Scientist: The target is the FAD assembly factor SdhE from Alcanivoracaceae: MSLADLKRRYRWQCRRGASEVEVVLYGYLDHHFEQDSEANRALFPKLLECADVDMLEWFTARSEPQDLELRAYVRHILGLVSTPS

The starting nanobody, numbered sequentially, is: QVQLVESGGGLVQAGGSLRLSCAASERTISDYNMGWFRQAPGKEREFVAAIDVSGGYIDYADSVKGRFTISRDNNKNTISLQMNSLKPEDTAVYYCAALLHRGYYSGLPREIHWGQGTQVTVSS

Co-folded model of the target and the binder:
Amino acid sequence: MSLADLKRRYRWQCRRGASEVEVVLYGYLDHHFEQDSEANRALFPKLLECADVDMLEWFTARSEPQDLELRAYVRHILGLVSTPS
Amino acid sequence: QVQLVESGGGLVQAGGSLRLSCAASERTISDYNMGWFRQAPGKEREFVAAIDVSGGYIDYADSVKGRFTISRDNNKNTISLQMNSLKPEDTAVYYCAALLHRGYYSGLPREIHWGQGTQVTVSS
């Protein structure tokens, strides 16, 4: 499966009807995912399985993931999408 | 939970056409983003086409763009895949997929609902 086709699958999974979550997920997927490390890209499907209410709290800085690997990944994503240069 | 049943698969010569159908039950598809995926022997399941809840966003894998057309009919509770100019490389089990599009935040993990699949075989 090409990386472009993998992104299309993930983009379909990002369409959740939760606009605040979608903005962050789309911003990362569309602009940063391909250039990210293989290790980080492997975490994206794990993030996509998380509940919308949890991601809303994480993406609005009300809480962080308890899992340390996912926590680092969420911080990484927010750094990329919140301060585009 | 939404139940999905694919039909319309079969054996076809290269250059031919098939129309796959996916009938949904237990839920209306009007609240679902829908898609088609396929899996060839020895390969991972791959994206083919997607259509969102509104029908306004449609996307295709590069390998099928211009040859395949996804559509949805919320009144008949079906989605379809028109497959033209078929190639032997299109041989696979084709799966209908649904992902609920909520207008509110859910505390539940998100999961894809899959059909059982329909075999498409394209001979040269």
């Amino acid at each position: 499966m090409s990386l472009a086709d993998l992104k299309r699958r993930y983009r379909w999974q990002c369409r959740r009807g939760a606009s605040e979550v979608e903005v962050v997920l789309y911003g990362y997927l569309d602009h940063h995912f391909e250039q990210d490390s293989e290790a980080n890209r492997a975490l994206f499907p794990k993030l996509l399985e998380c509940a919308d209410v949890d991601m809303l709290e994480w993406f609005t800085a009300r809480s962080e993931p308890q899992d340390l690997e996912l926590r680092a990944y969420v911080r990484h994503i927010l750094g990329l999408v919140s301060t585009p240069s | 939970q939404v139940q999905l049943v694919e039909s319309g698969g079969g054996l076809v010569q290269a250059g031919g056409s098939l129309r796959l159908s996916c009938a949904a039950s237990e839920r209306t598809i009007s609240d679902y983003n829908m898609g088609w995926f396929r899996q060839a022997p020895g390969k991972e399941r791959e994206f083919v086409a997607a259509i969102d809840v509104s029908g306004g966003y449609i996307d295709y894998a590069d390998s099928v763009k211009g040859r395949f057309t996804i559509s949805r009919d919320n009144n008949k509770n079906t989605i379809s895949l028109q497959m033209n100019s078929l190639k032997p490389e299109d041989t696979a089990v084709y799966y209908c997929a649904a992902l609920l599009h909520r207008g509110y935040y859910s505390g539940l993990p998100r999961e894809i609902h899959w059909g059982q699949g329909t075999q498409v075989t394209v001979s040269s």

Colleague: All structures and effects here come from computation, not from experiment.

Scientist: What do A98S and G107L do in the nanobody's CDR3?

Colleague: Predicted affinity is about the same. Position 98 still only grazes target W12. L107 packs against target V53, which glycine merely brushed, but the added nonpolar contact brings no clear benefit.

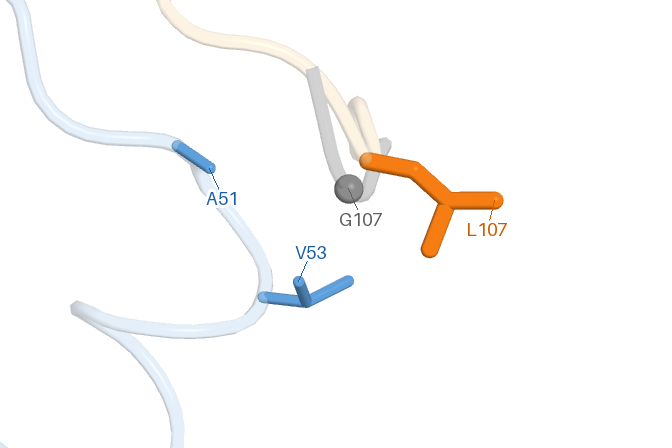
G107L beside target A51 and V53, with the old side chain gray, the new one orange and target residues blue. Only one of the repeated predictions is pictured each time, with dashes for its possible hydrogen bonds; the text counts only contacts that most of the models share.

Scientist: And A98Y with P109H, also in CDR3?

Colleague: Predicted affinity is much lower, with no reliable binding pose. A98 lay at the edge of target W12, and P109 near target E49 to A51. Either larger residue might disturb the loop.

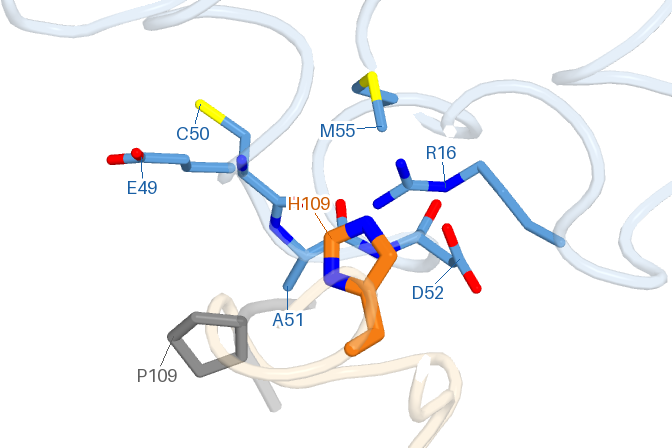
P109H, overlaid on the parent's pose, near target E49, C50 and A51.

Scientist: What about A50I in CDR2 with Y105F in CDR3?

Colleague: This variant has far lower predicted affinity and cannot be placed confidently. A50 packed on target W12, and Y105 on target L56. Isoleucine may crowd the tryptophan, though losing the tyrosine hydroxyl could also matter.

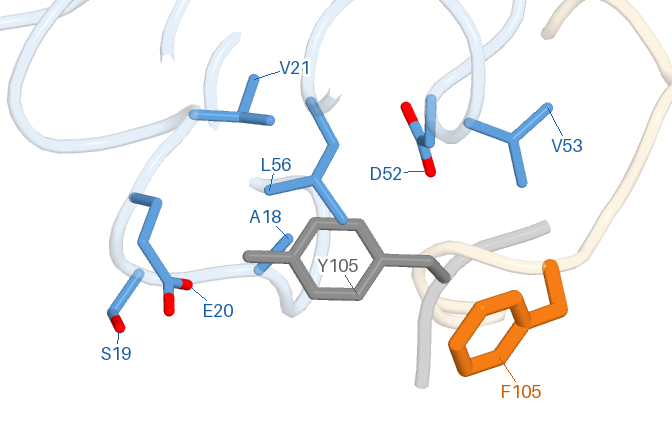
Y105F near target V21, V53 and L56.

Scientist: Suppose P109H is paired with L108I.

Colleague: Predicted affinity hardly changes. I108, like leucine, skims target A51, while H109 adds a hydrogen bond to the target's E49 backbone. Histidine is tolerated here, which points to A98Y as the earlier problem.

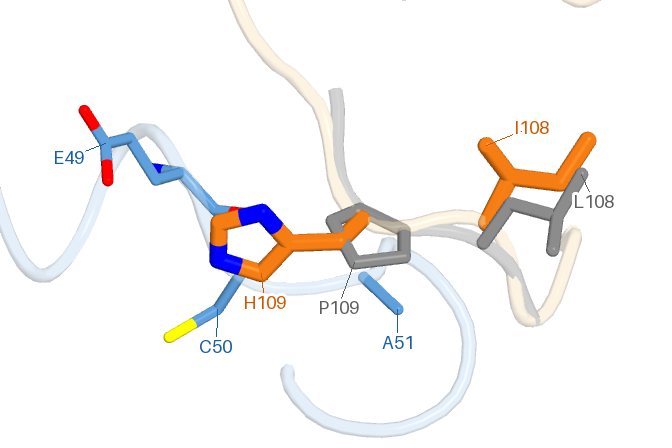
P109H and L108I beside target E49, C50 and A51.

Scientist: How do R102T and S106E fare in CDR3?

Colleague: They leave predicted affinity about level. Position 102 remains marginal to target R16. E106 loses serine's backbone hydrogen bond with target V53, while binder Y104 now packs there, perhaps compensating.

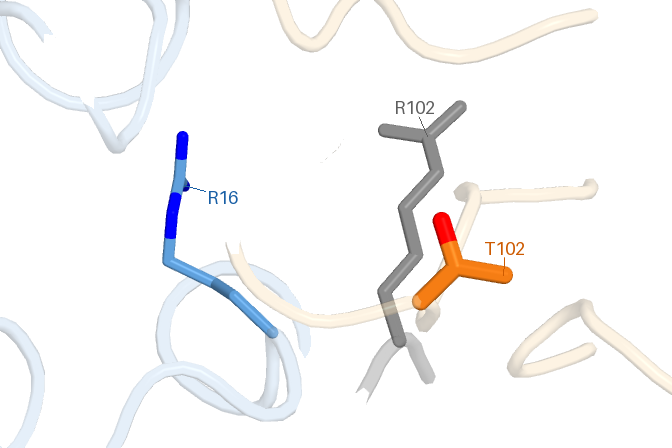
R102T beside target R16.

Scientist: What about Y57D in CDR2 and H101S in CDR3?

Colleague: Predicted affinity is lower. D57 forms a salt bridge with target R15 but loses tyrosine's hydrogen bond to target R11. S101 swaps packing on target G17 for a backbone hydrogen bond. The new polar contacts may not repay the loss of two rings.

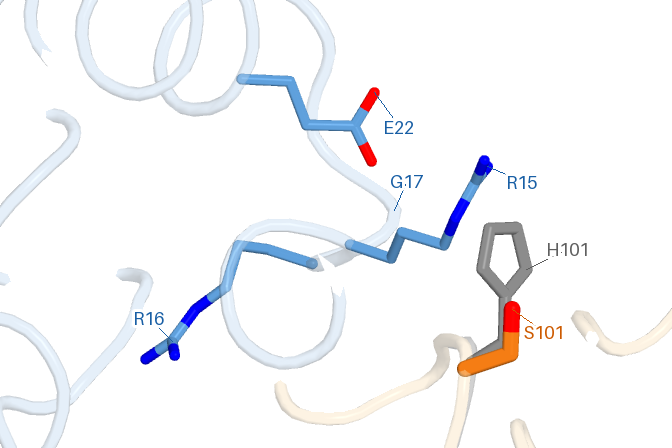
H101S near target R15, R16 and G17.

Scientist: And D52S in CDR2, with R102Y and S106F?

Colleague: Predicted affinity is far lower, and no dependable pose emerges. Binder D52 had a salt bridge with target R15, which neutral serine cannot form. That is a plausible cost, but the new aromatics, at positions formerly near target R16 and V53, could contribute.

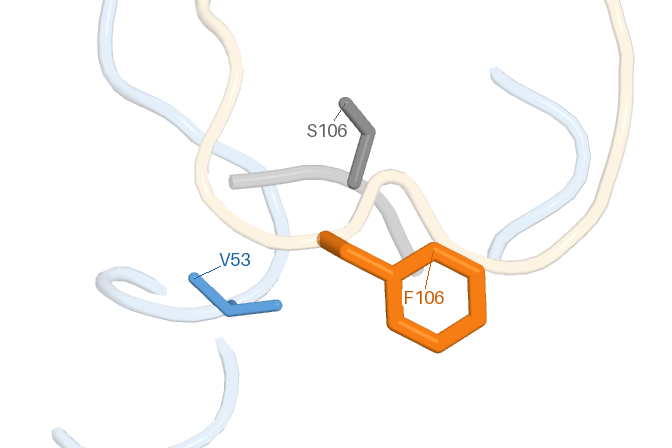
S106F, overlaid on the parent's pose, beside target V53.

Scientist: What happens with L99A and Y104W in CDR3?

Colleague: The pair gives lower predicted affinity and an uncertain pose. L99 packed against target W12 and Q13, which alanine may be too short to cover. Y104 only grazed target G17, and tryptophan's role is unclear.

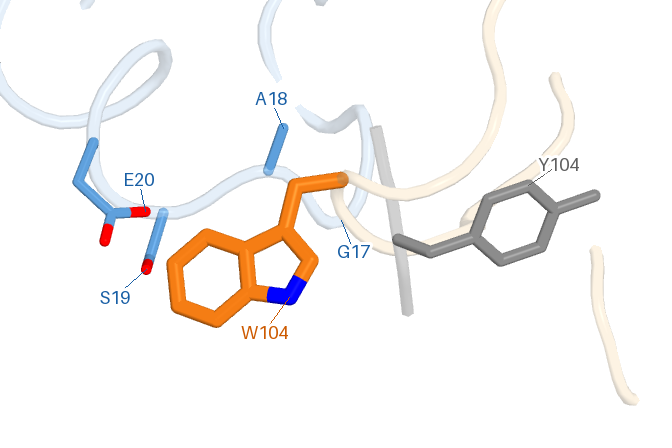
Y104W, overlaid on the parent's pose, near target G17 to E20.

Scientist: How about D59E in CDR2 with L108Y?

Colleague: There is little change in predicted affinity. E59 packs less on target R8 but keeps the salt bridge, so either acid seems to serve. Y108 remains peripheral to target A51.

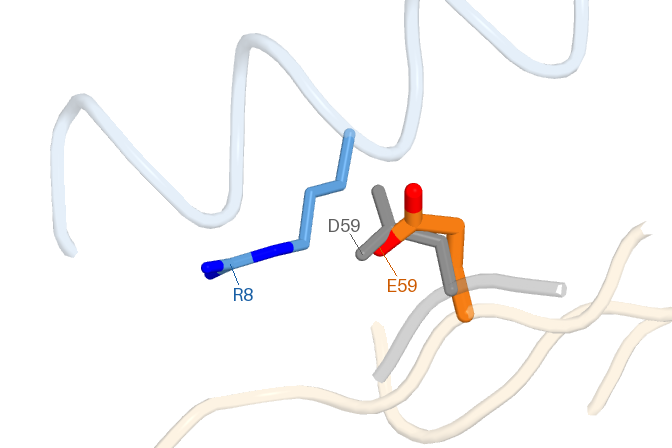
D59E beside target R8.

Scientist: And D59H, with G35S in CDR1?

Colleague: Predicted affinity is much lower, without a trustworthy pose. Histidine lacks the negative charge that paired with target R8. Serine adds a hydroxyl where glycine brushed target W12, so either mutation could be responsible.

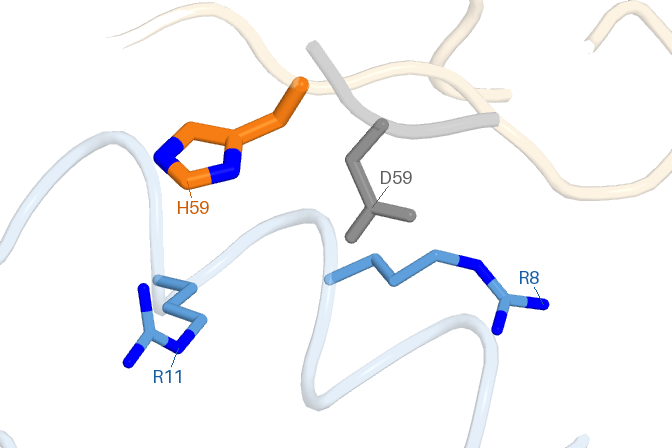
D59H near target R8 and R11.

Scientist: What does G35A do with R110N in CDR3?

Colleague: Predicted affinity is higher, and this becomes the parent sequence. Alanine's methyl packs against target W12, probably filling a small gap. N110 keeps its packing on target R16 and its backbone bond with target E49. It gives up a salt bridge to target D52 and a hydrogen bond to R16's backbone, but removes a positive charge beside that arginine. The two mutations' shares cannot be separated.

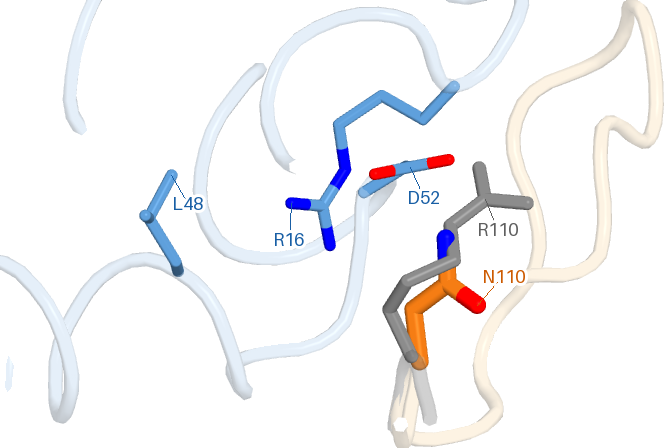
R110N among target R16, L48 and D52.

Scientist: From that parent, what about M34L in CDR1 and G107S?

Colleague: Predicted affinity is essentially unchanged. Position 34 hydrogen-bonds to target W12 through its backbone, which leucine does equally well. S107, like glycine, only skirts target A51 and V53.

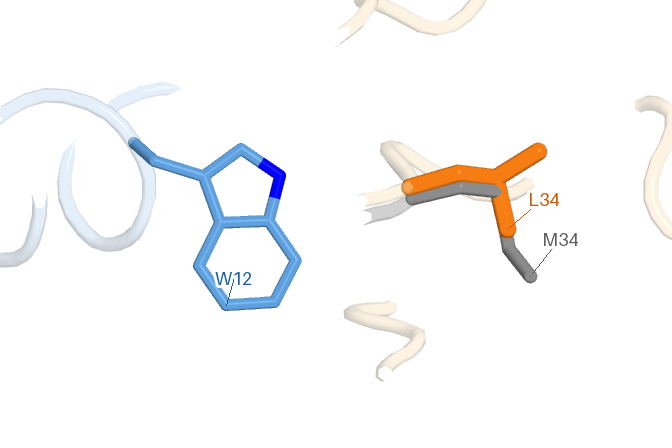
M34L beside target W12.

Scientist: And L99K, Y104R and E111K, all in CDR3?

Colleague: This variant has higher predicted affinity, and all three carry forward. K99 retains leucine's packing on target W12 and Q13 and hydrogen-bonds to the target's L48 backbone, despite nearing the positive target R16. R104 trades a backbone bond with target G17 for packing on target A18. E111 had no stable contact, whereas K111 forms a salt bridge with target E49. The lysines' new polar contacts may explain the gain.

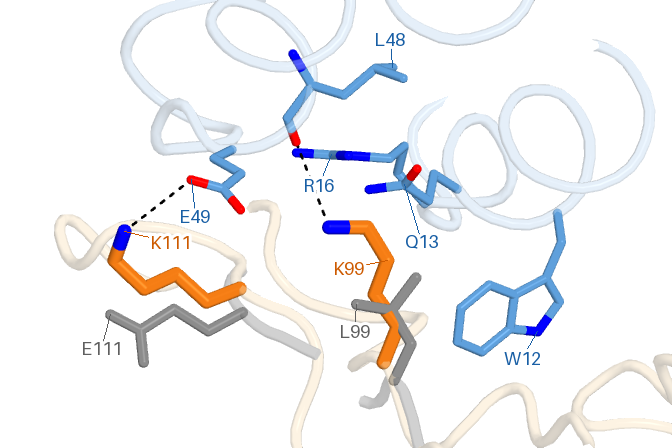
L99K and E111K with target W12, Q13, R16, L48 and E49.

Scientist: What follows from K99N, H101Y and G107V?

Colleague: Predicted affinity stays near the parent's. N99 loses the bond to target L48 but still packs on target W12 and hydrogen-bonds to the W12 and Q13 backbone. Y101 loses histidine's backbone bond with target G17 while covering target R15 to G17, and V107 packs on target V53. Gains and losses seem to cancel.

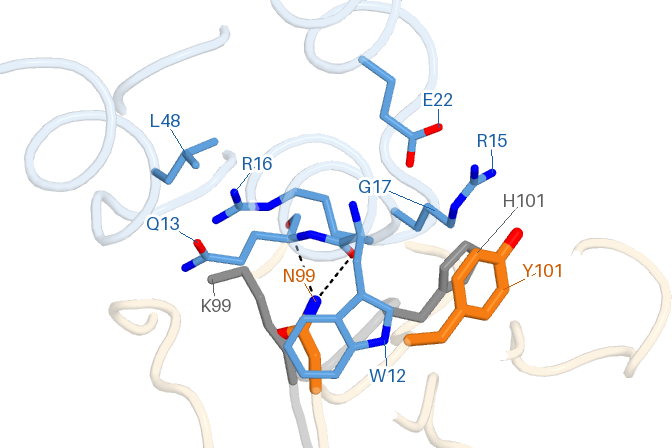
K99N and H101Y near target W12, Q13 and R15 to G17.

Scientist: What about Y105E, S106E and N110Y?

Colleague: Much lower predicted affinity results. E105 still only brushes target V53, and E106 loses its light contacts. Y110 packs on target R16, L48 and E49 but loses asparagine's hydrogen bonds to target E49 and D52, while binder K99 loses its bond to L48. The ring may displace this network, and extra acids near target D52 may hurt too.

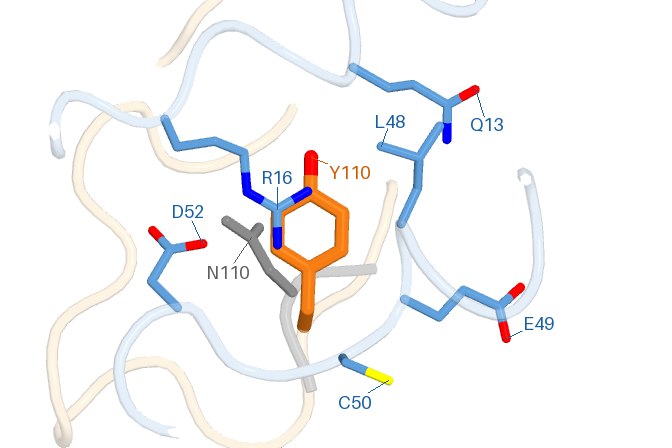
N110Y among target R16, L48, E49 and D52.

Scientist: And Y57K with P109Y?

Colleague: Predicted affinity is far lower. Tyrosine 57 packed on target R15, which lysine scarcely reaches and may repel. Y109 loses proline's light contacts, and binder K99 and N110 lose their hydrogen bonds to target L48, E49 and D52, suggesting a shifted CDR3.

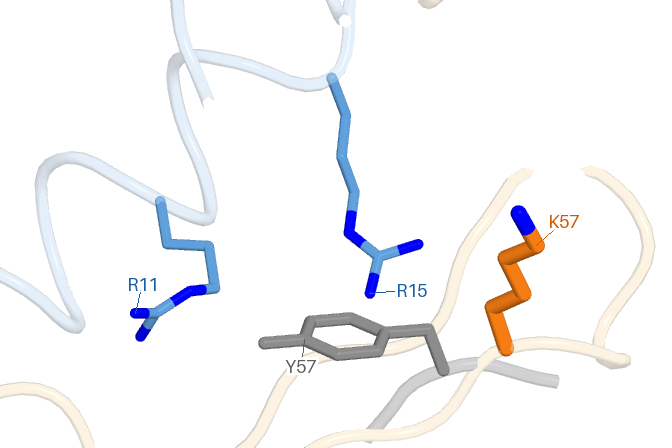
Y57K near target R11 and R15.

Scientist: How do A35V, K99T and G107L compare?

Colleague: Their predicted affinity is far below the parent's. V35 and T99 lose their packing on target W12, as do binder F37 and A97, and the bond from 99 to target L48 disappears. L107 packs on target V53 and was tolerated earlier, so I suspect the branched side chains fit poorly around the tryptophan.

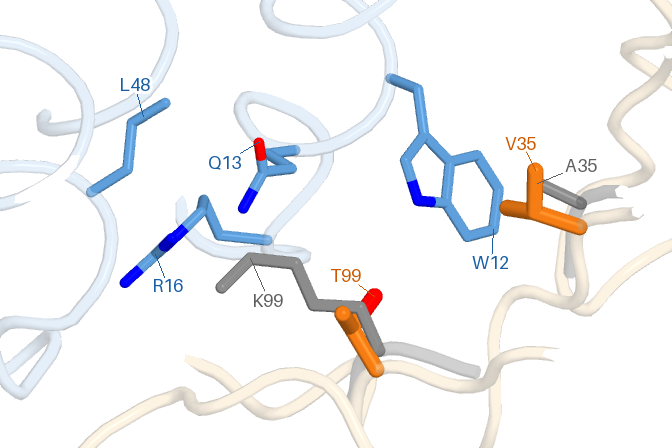
K99T and A35V near target W12, Q13, R16 and L48.

Scientist: What about L108Y with K111H?

Colleague: Predicted affinity is higher, making this the parent sequence. H111 replaces the salt bridge to target E49 with a hydrogen bond and packing. Binder F47 gains packing on target W12, and binder R45 and K99 gain hydrogen bonds to target R9 and Q13, though binder M34 loses its bond to W12. Y108 still only grazes target A51 and appeared in a neutral variant earlier, so histidine is the likelier contributor.

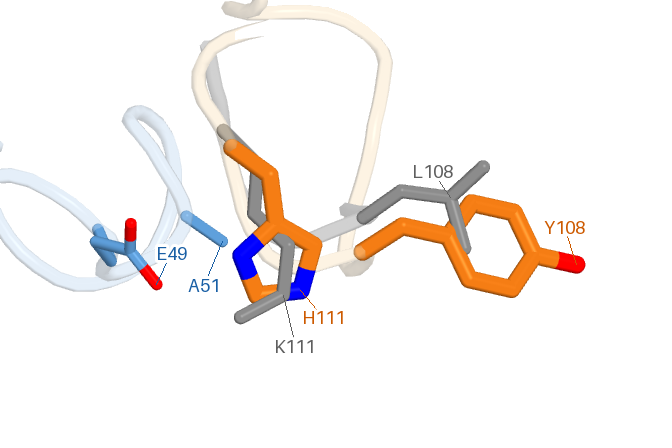
K111H and L108Y beside target E49 and A51.

Scientist: And Y57E, K99V and H101E?

Colleague: Predicted affinity is much lower. E57 gains a salt bridge with target R15 but loses the bond to target R11 and packing on target W12. V99 keeps only its W12 contact. E101 loses histidine's hydrogen bonds with target G17 and puts negative charge near target E22. All three could contribute.

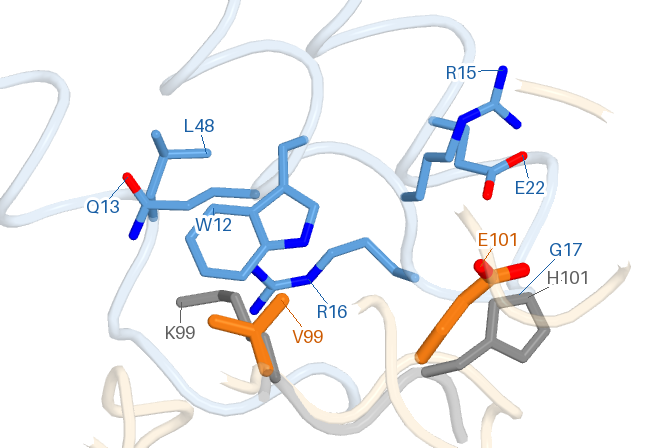
H101E and K99V near target W12, Q13, G17 and E22.

Scientist: Which design is best overall?

Colleague: The one carrying G35A, L99K, Y104R, L108Y, R110N and E111H. Its predicted affinity is much higher than the start's, with a confident modelled interface: QVQLVESGGGLVQAGGSLRLSCAASERTISDYNMAWFRQAPGKEREFVAAIDVSGGYIDYADSVKGRFTISRDNNKNTISLQMNSLKPEDTAVYYCAAKLHRGRYSGYPNHIHWGQGTQVTVSS

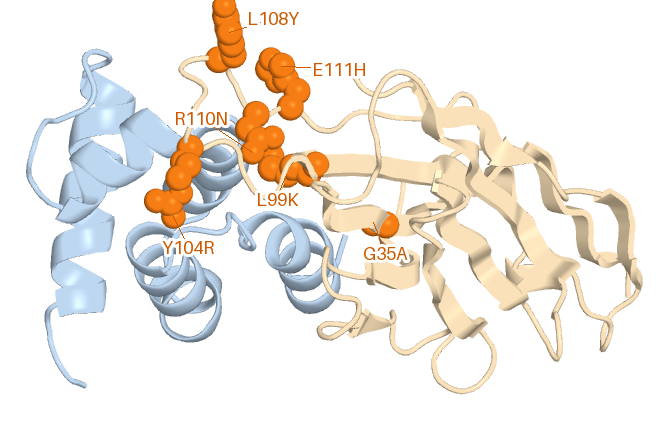
The final complex, with the target pale blue, the binder pale orange and mutated side chains as orange spheres.

Scientist: So what does this target want from a binder?

Colleague: The predictions favor close packing around target W12, supplied by binder N33, F37, F47, I112 and small alanines at 35, 50 and 97. Target R8 and R15 suit acidic partners, here binder D62 and D52, while Y57 lies against target W12 and R15 and hydrogen-bonds to R11.

In CDR3, they favor a residue at 99 that both packs and hydrogen-bonds, a ring at 101 over target R15 to G17, and compact, polar N110 and H111 facing target R16 and E49. Positions 107 and 108 are permissive.

The choices to avoid, although each comes from combined mutations, are branched residues at 35, 50 or 99, tyrosine at 98 or 110, charged replacements for Y57, and loss of the acids at 52 or 59.